The target is a DUF2399 domain-containing protein from Thermoanaerobacterium.

Target sequence: MYTIFEEYRLIDTLESYFDKKLTSLLDMLYKNDTDIYYSGDFDPEGLQIAQRLFKRYPDRFHFWRYDVEDYIKALSDKTLFESRLKMIDKIDTVQLKPLTDKMRLLRKTGYQELIVDDIIKDVLAII

Starting nanobody, numbered sequentially along the chain: DVQLVESGGGLVQPGGSLRLSCAASESISRFIQMAWYRQGPGEQRELVAVIYVSGSTYYADSVKGRFTISRDNAKNMVYLLMSNLRPEDTAVYYCNRNSNYPWGQGTQVTVSS

In silico complex, binder last:
């Protein structure tokens, strides 16, 4: 699950992947100088989406409520076994390093829905 | 694009204080978050503090209790108040929209006797 916010629009999905339809929309928004904010689940898939978007839109993409403190608030009981932990080895974005380091230490996922109140407060403050 | 210009750095003795400023070329009222990063000699940039549009904040463990981030939307300014400075706080400090690229020039903070 992840949430994308851009120019007063919130895009939320329960999908664990990033399809071409959403990519085409974000490309159009990027071409028109729209800021894109990403918050997602704290797991290998969420991190891969975050890095993909960061690399694709470097000057218009912003991590949103996706830092170590947010991960700690969002901690779940779900264990990340070694094969899933290896998936985060592909994350080479410096801005994500504190988060991947903590995740390797704790070996737990986090759920974005556990920090939804923080996300709502930010949206309400901007509209 | 928005330009962010850092200032307020300098040479200070251990235990001293500095206030860094980040001036934006546009209104910051619509920025969901603003952040300070720092980069010491031979080190990678590290996140120092974040302030969200909601008013909530985040601090790295190394600065928690000593640094305070704030924003003034009316002046288009973000500040980092640094207290009880230590030699390990020596770095170039950058403000950023938490993944904004490219980085600005930064402002040098040197903590030395």

All structures and binding changes here are computed predictions, not measurements.

The binder's S29 in CDR1 makes no steady contact, while Y58 in CDR2 rests against target E69. Judge the S29->N/Y58->I variant: does predicted binding drop?

No, it holds steady, and the starting design remains the template. N29 has no regular partner either, and I58 still meets E69, suggesting that this contact does not require an aromatic ring.

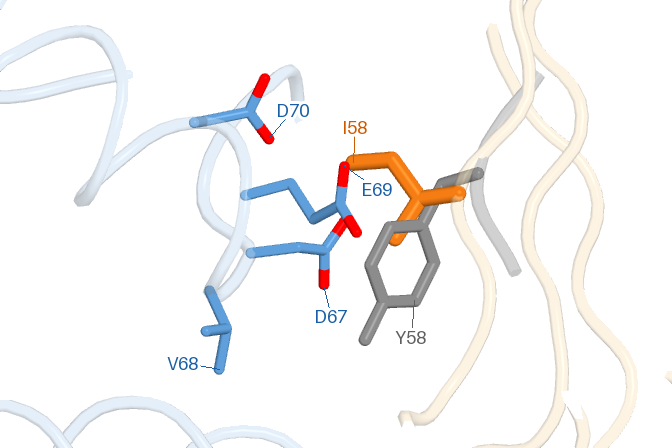
Y58->I beside target D67, E69 and D70, with the old side chain gray, the new one orange and target residues blue. Only one of the repeated predictions is pictured each time, with dashes for its possible hydrogen bonds; only those that persist from model to model count as bonds in the text.

Binder Q33 in CDR1 and N98 in CDR3 both hydrogen-bond to the backbone of F63, in a target strand. Is it true that Q33->D/N98->W would leave modelled binding unaffected?

No, it would drop sharply, with no reliable pose. Bulk or charge may disrupt the bonding along the strand, but neither change can be blamed alone.

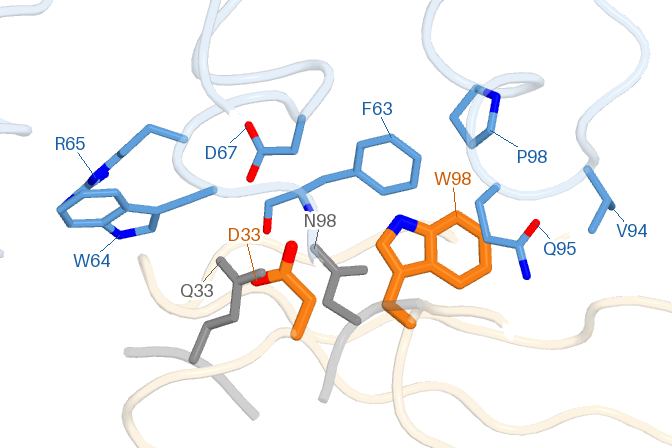
Q33->D/N98->W with target F63, W64, R65 and D67.

I32 in the binder's CDR1 nestles against target F5, Y37, W64 and D122. In what direction, if any, would I32->S move predicted binding?

Far downward, and the binder can no longer be placed with confidence. Serine is probably too small and polar to cover this largely aromatic patch.

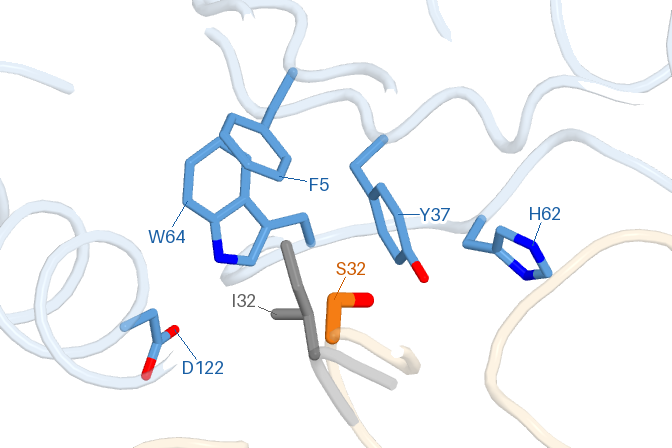
I32->S laid onto the template's pose, among target F5, Y37, W64 and D122.

The binder's neighboring F31 only grazes target Y37. Predicted gain, loss or no change from F31->K?

A large loss, with no dependable pose. So slight a contact does not explain it, though the phenylalanine may help shape CDR1 in a way a charged residue cannot.

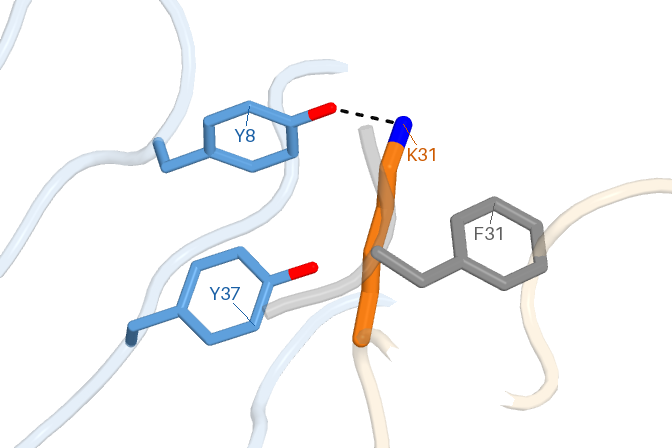
F31->K near target Y8 and Y37.

Binder R30 in CDR1 forms a salt bridge with target E7, and S99 in CDR3 brushes target F54, F61, H62, F63 and Q95. Does R30->Y/S99->R leave predicted affinity intact?

Yes, it is about the same, and the template is kept. Y30 lies against target Y8 and hydrogen-bonds to it, with a backbone hydrogen bond to target Y37 as well. R99 contacts target F63, bonds to the Y66 backbone and forms a salt bridge with D67. These additions may merely offset the lost bridge.

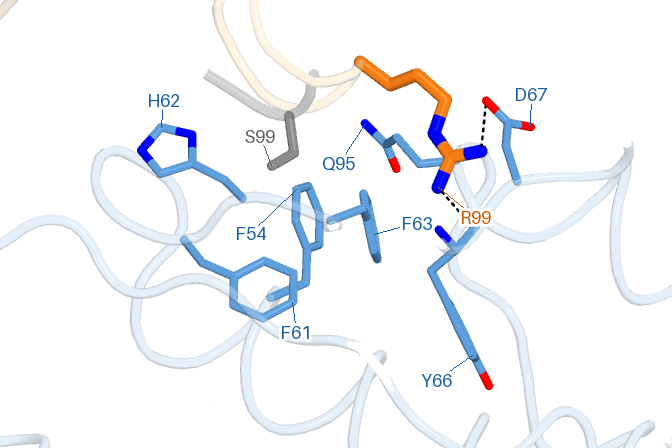
S99->R with target F63, Y66, D67 and Q95.

S54 in the binder's CDR2 hydrogen-bonds to target R65 and D122 and sits against K121 and D122, whereas binder S29 has no steady partner. Judge the S29->L/S54->Y variant: does computed binding drop?

Yes, steeply, and the pose becomes uncertain. A rigid ring may fit poorly against the helix carrying K121 and D122, although the leucine could also contribute.

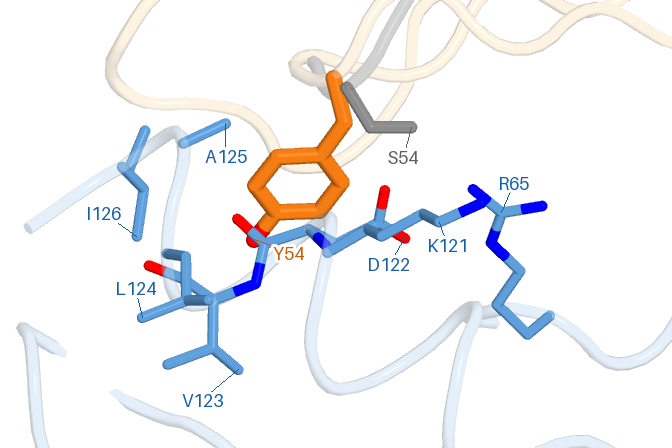
S54->Y laid onto the template's pose, beside target R65, K121, D122 and A125.

Binder S54 bonds to target R65 and D122, while S99 only skims the surface around target F63. Is it true that S54->K/S99->I would leave predicted binding unaffected?

No, it would fall a long way, leaving no trustworthy pose. Lysine might be repelled by target R65 and K121, and a branched hydrophobic residue might suit position 99 poorly. The pair does not separate these possibilities.

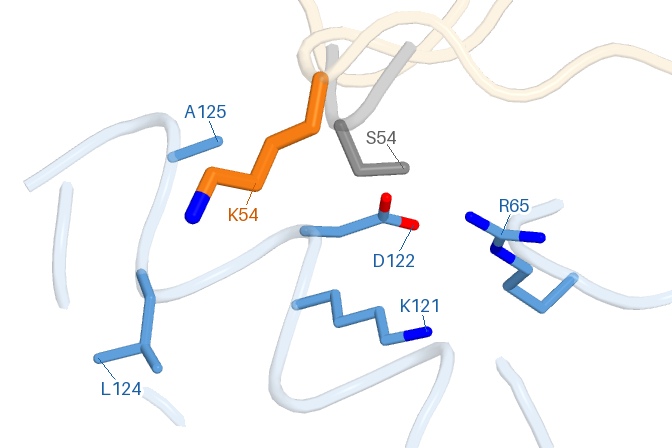
S54->K laid onto the template's pose, near target R65, K121 and D122.

Binder I32 touches target D122 as well as the rings of F5, Y37 and W64. In what direction, if any, would I32->E move modelled binding?

Downward, with the binder's placement unresolved. Burying a carboxylate among aromatic rings and beside an aspartate is likely to be costly.

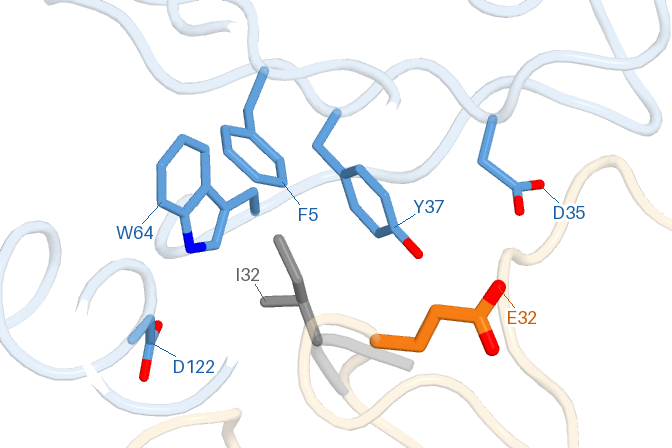
I32->E laid onto the template's pose, with target F5, D35, Y37, W64 and D122.

Binder Y58 leans on target E69, and S99 lightly touches the region around target F63 and Q95. Predicted gain, loss or no change from Y58->F/S99->R?

Essentially no change, so neither is carried forward. F58 keeps the E69 contact without a hydroxyl. R99 meets target F63 and Q95, bonds to the Y66 and Q95 backbones and forms a salt bridge with D67, while binder Q33 shifts its bond from the backbone of target F63 to that of R65. The cost of desolvating and ordering an arginine may cancel what its contacts provide.

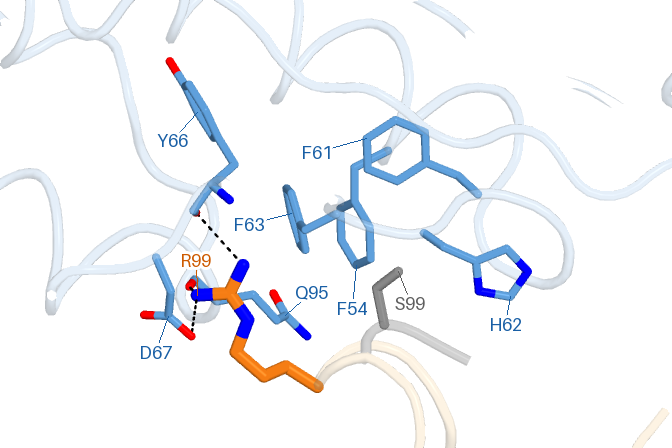
S99->R among target F63, Y66, D67 and Q95.

The binder's S54 hydrogen-bonds to both R65 and D122 of the target. Does S54->Q leave computed affinity intact?

Yes, it is about level, and the template keeps serine. Q54 gives up both hydrogen bonds but still rests on target K121 and D122. Those bonds appear dispensable, at least when a neutral, flexible side chain preserves the packing.

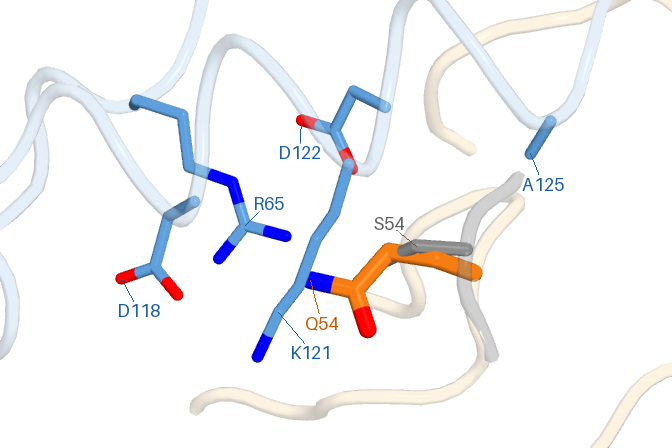
S54->Q beside target R65, K121 and D122.

Binder I32 occupies the patch formed by target F5, Y37, W64 and D122. Judge the I32->L variant: does predicted binding drop?

No, it climbs greatly, and this variant becomes the template. L32 retains the aromatic partners and reaches target I126 instead of D122. Elsewhere, binder E26 gains a salt bridge with target R60, and binder Q33 trades its bond to the target's F63 backbone for bonds to D67 and the R65 backbone. Leucine branches one carbon farther from the main chain than isoleucine, which probably fits this hydrophobic patch better and lets nearby residues settle differently.

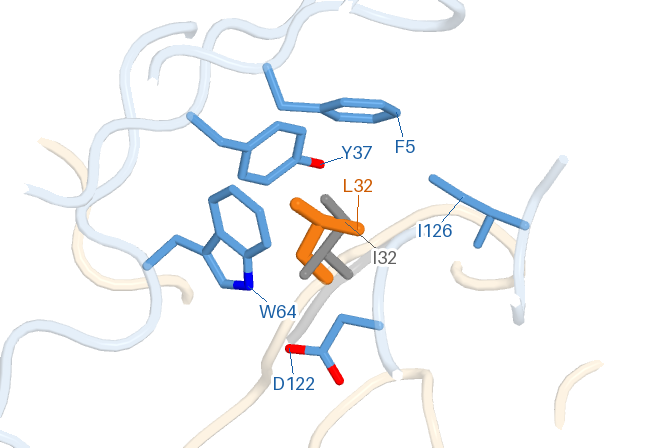
I32->L among target F5, Y37, W64, D122 and I126.

In this template, binder N98 lies against target F63, and their backbones share a hydrogen bond. Is it true that N98->P would leave modelled binding unaffected?

No, it would drop. P98 still touches F63, but the backbone bond disappears. Binder E26, Q33 and Q44 also lose their respective links to target R60, D67 and K97. Proline has no amide hydrogen and restricts the main chain, either of which could spoil pairing with the strand.

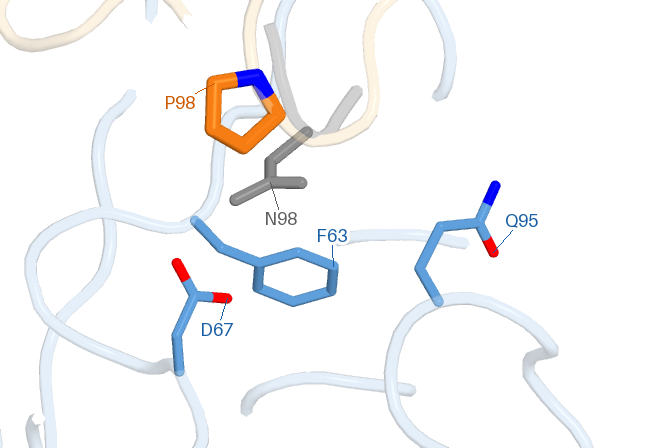
N98->P with target F63, D67 and Q95.

Binder Y58 contacts target E69, while S99 now rests on target H62 and makes a backbone hydrogen bond to Q95. In what direction, if any, would Y58->D/S99->L move predicted binding?

Sharply downward, with no reliable pose. Aspartate may be repelled by E69, where neutral isoleucine and phenylalanine are tolerated. Leucine may also sit badly at 99, though its effect is not isolated.

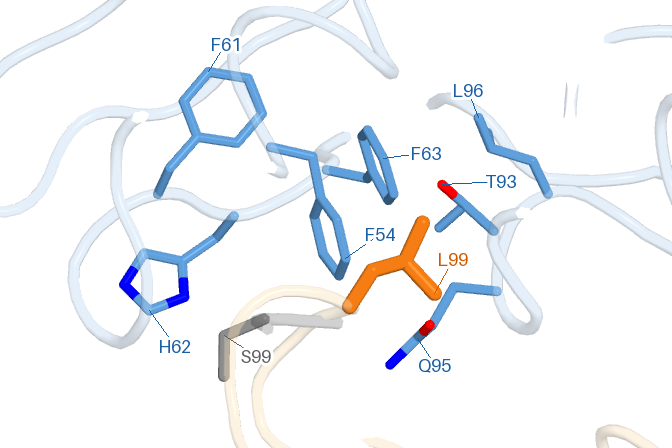
S99->L laid onto the template's pose, near target F54, H62, F63 and Q95.

Binder F31 has only a glancing contact with target Y37, and S56 in CDR2 hydrogen-bonds to target R65. Predicted gain, loss or no change from F31->M/S56->D?

Gain, and both changes join L32 in the template. M31 touches Y37 just as lightly, whereas D56 forms salt bridges with target R65 and K121, despite the like charge of D118 nearby. Binder N98 adds a bond to the target's F63 backbone, and binder S99 loses its packing against target H62. The charge pairing is a plausible cause, but the methionine's share is unknown.

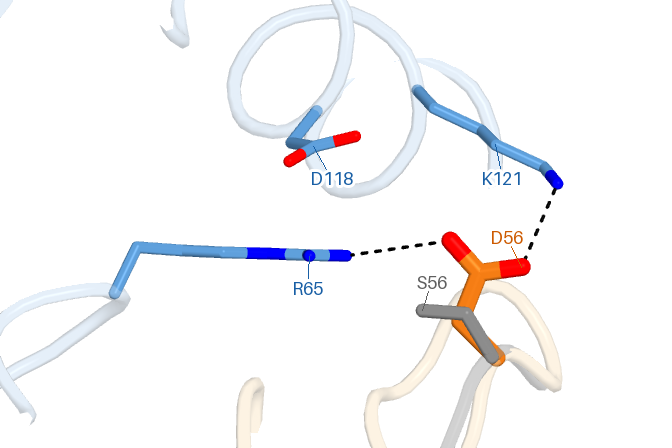
S56->D with target R65, D118 and K121.

Binder R30 now lies against target Y8 and hydrogen-bonds to it, while N98 touches target F63 and bonds to its backbone. Does R30->K/N98->Y leave predicted affinity intact?

No, it drops heavily. K30 scarcely reaches target Y8 and I126, and Y98 only brushes target H62. Binder Q33 switches from target D67 back to the F63 backbone, and the framework's Q44 and L47 lose contact with target K97 and D67. Losing the strand bonds probably matters, since every variant replacing N98 fares worse, but the lysine may add to the damage.

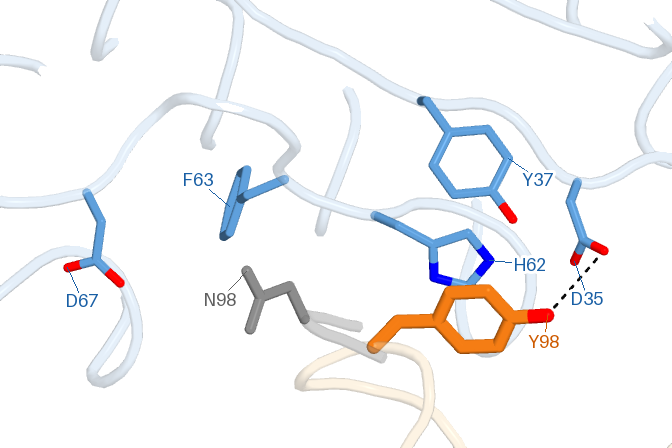
N98->Y near target Y37, H62, F63 and D67.

In the binder's CDR2, Y52 rests on target R65 and hydrogen-bonds to E69, which binder Y58 also touches. Judge the Y52->D/Y58->Q variant: does modelled binding drop?

Yes, by a large margin, and no clear pose emerges. Removing both rings probably strips away packing surface, and D52 would bring negative charge toward target D67 and E69. Their separate costs are unknown.

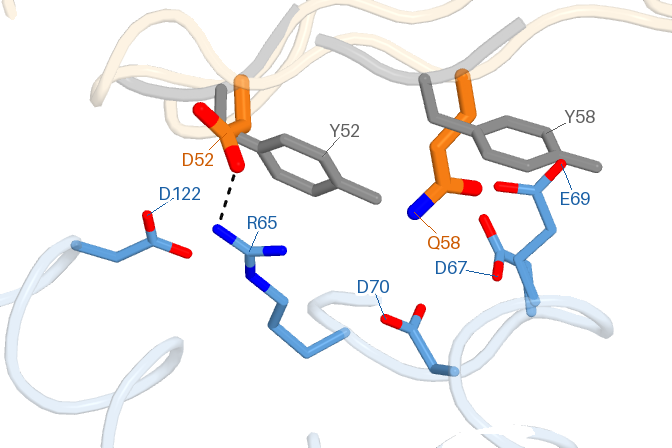
Y52->D/Y58->Q with target R65, D67, E69 and D70.

Binder S29 now grazes target I126, while N100 in CDR3 contacts target F54 and P58 and pairs backbone to backbone with P58. Is it true that S29->T/N100->W would leave predicted binding unaffected?

No, it would drop. T29 remains marginal, and W100 keeps the old contacts while reaching target K55 and T93. Binder S54 gains a backbone bond to target D122, and binder L47 parts from target D67. These contacts do not readily explain the decline.

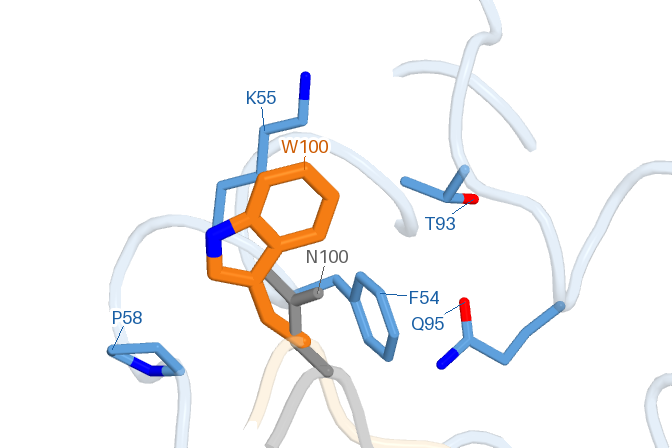
N100->W beside target F54, K55, P58 and T93.

Binder S54 sits against target K121 and D122 and bonds to the latter, while D56 forms salt bridges with target R65 and K121. In what direction, if any, would S54->H/D56->T move computed binding?

Far downward. H54 hydrogen-bonds to R65 and D122, but T56 has no steady partner. The binder gains contacts with target Q95 and P98 and a bond from its Y52 to target D67. It loses framework packing on target K97 and D67, along with a bond from its N98 to the target's F63 backbone. The missing salt bridges are a likely cause, though the histidine ring may contribute.

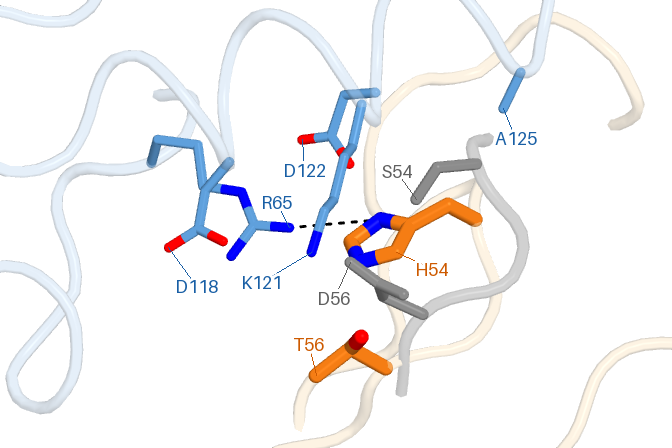
S54->H/D56->T with target R65, D118, K121 and D122.

The best design overall carries F31->M/I32->L/S56->D and is predicted to bind far better than the starting nanobody.

Final sequence: DVQLVESGGGLVQPGGSLRLSCAASESISRMLQMAWYRQGPGEQRELVAVIYVSGDTYYADSVKGRFTISRDNAKNMVYLLMSNLRPEDTAVYYCNRNSNYPWGQGTQVTVSS

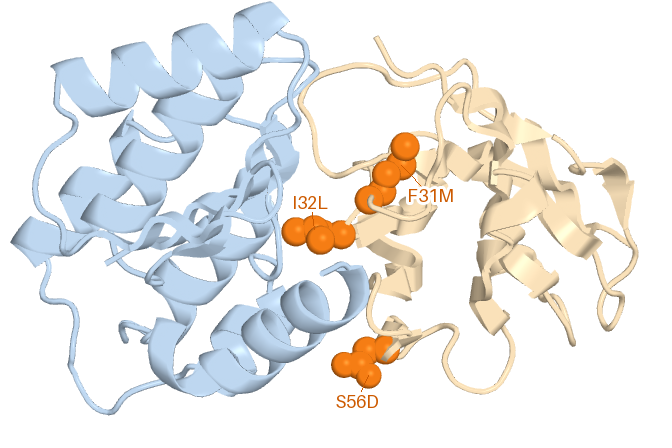
The whole final complex, with the target pale blue, the binder pale orange and side chains that differ from the start as orange spheres.

The predictions favor a binder that covers the target's F5, Y37, W64 and I126 with a well-fitted hydrophobic side chain at position 32. Leucine there is the clearest single improvement, while serine and glutamate fare poorly. They also favor asparagine at 98, bonded to the target's F63 backbone, and aspartate at 56, between target R65 and K121, although the gain with aspartate is seen only alongside methionine at 31.

Around these positions, the favored design keeps its Y52 against target R65, a neutral packing residue at 58 against target E69, and its Q33 bonded to target R65 and D67. Binder N100 and Y101 pair with the backbone of target P58, while binder E26 and R97 form salt bridges with target R60 and D35; of these, only N100 is ever varied. Serine suffices at binder positions 54 and 99, where glutamine and arginine, respectively, bring no evident benefit.

The predictions argue against lysine at binder position 31 and proline at 98. With less certainty, because the changes come in pairs, they also disfavor rings or lysine at 54, large aromatics at 98 or 100, branched hydrophobic residues at 99, and aspartate at 33, 52 or 58, near the target's acidic D67 and E69.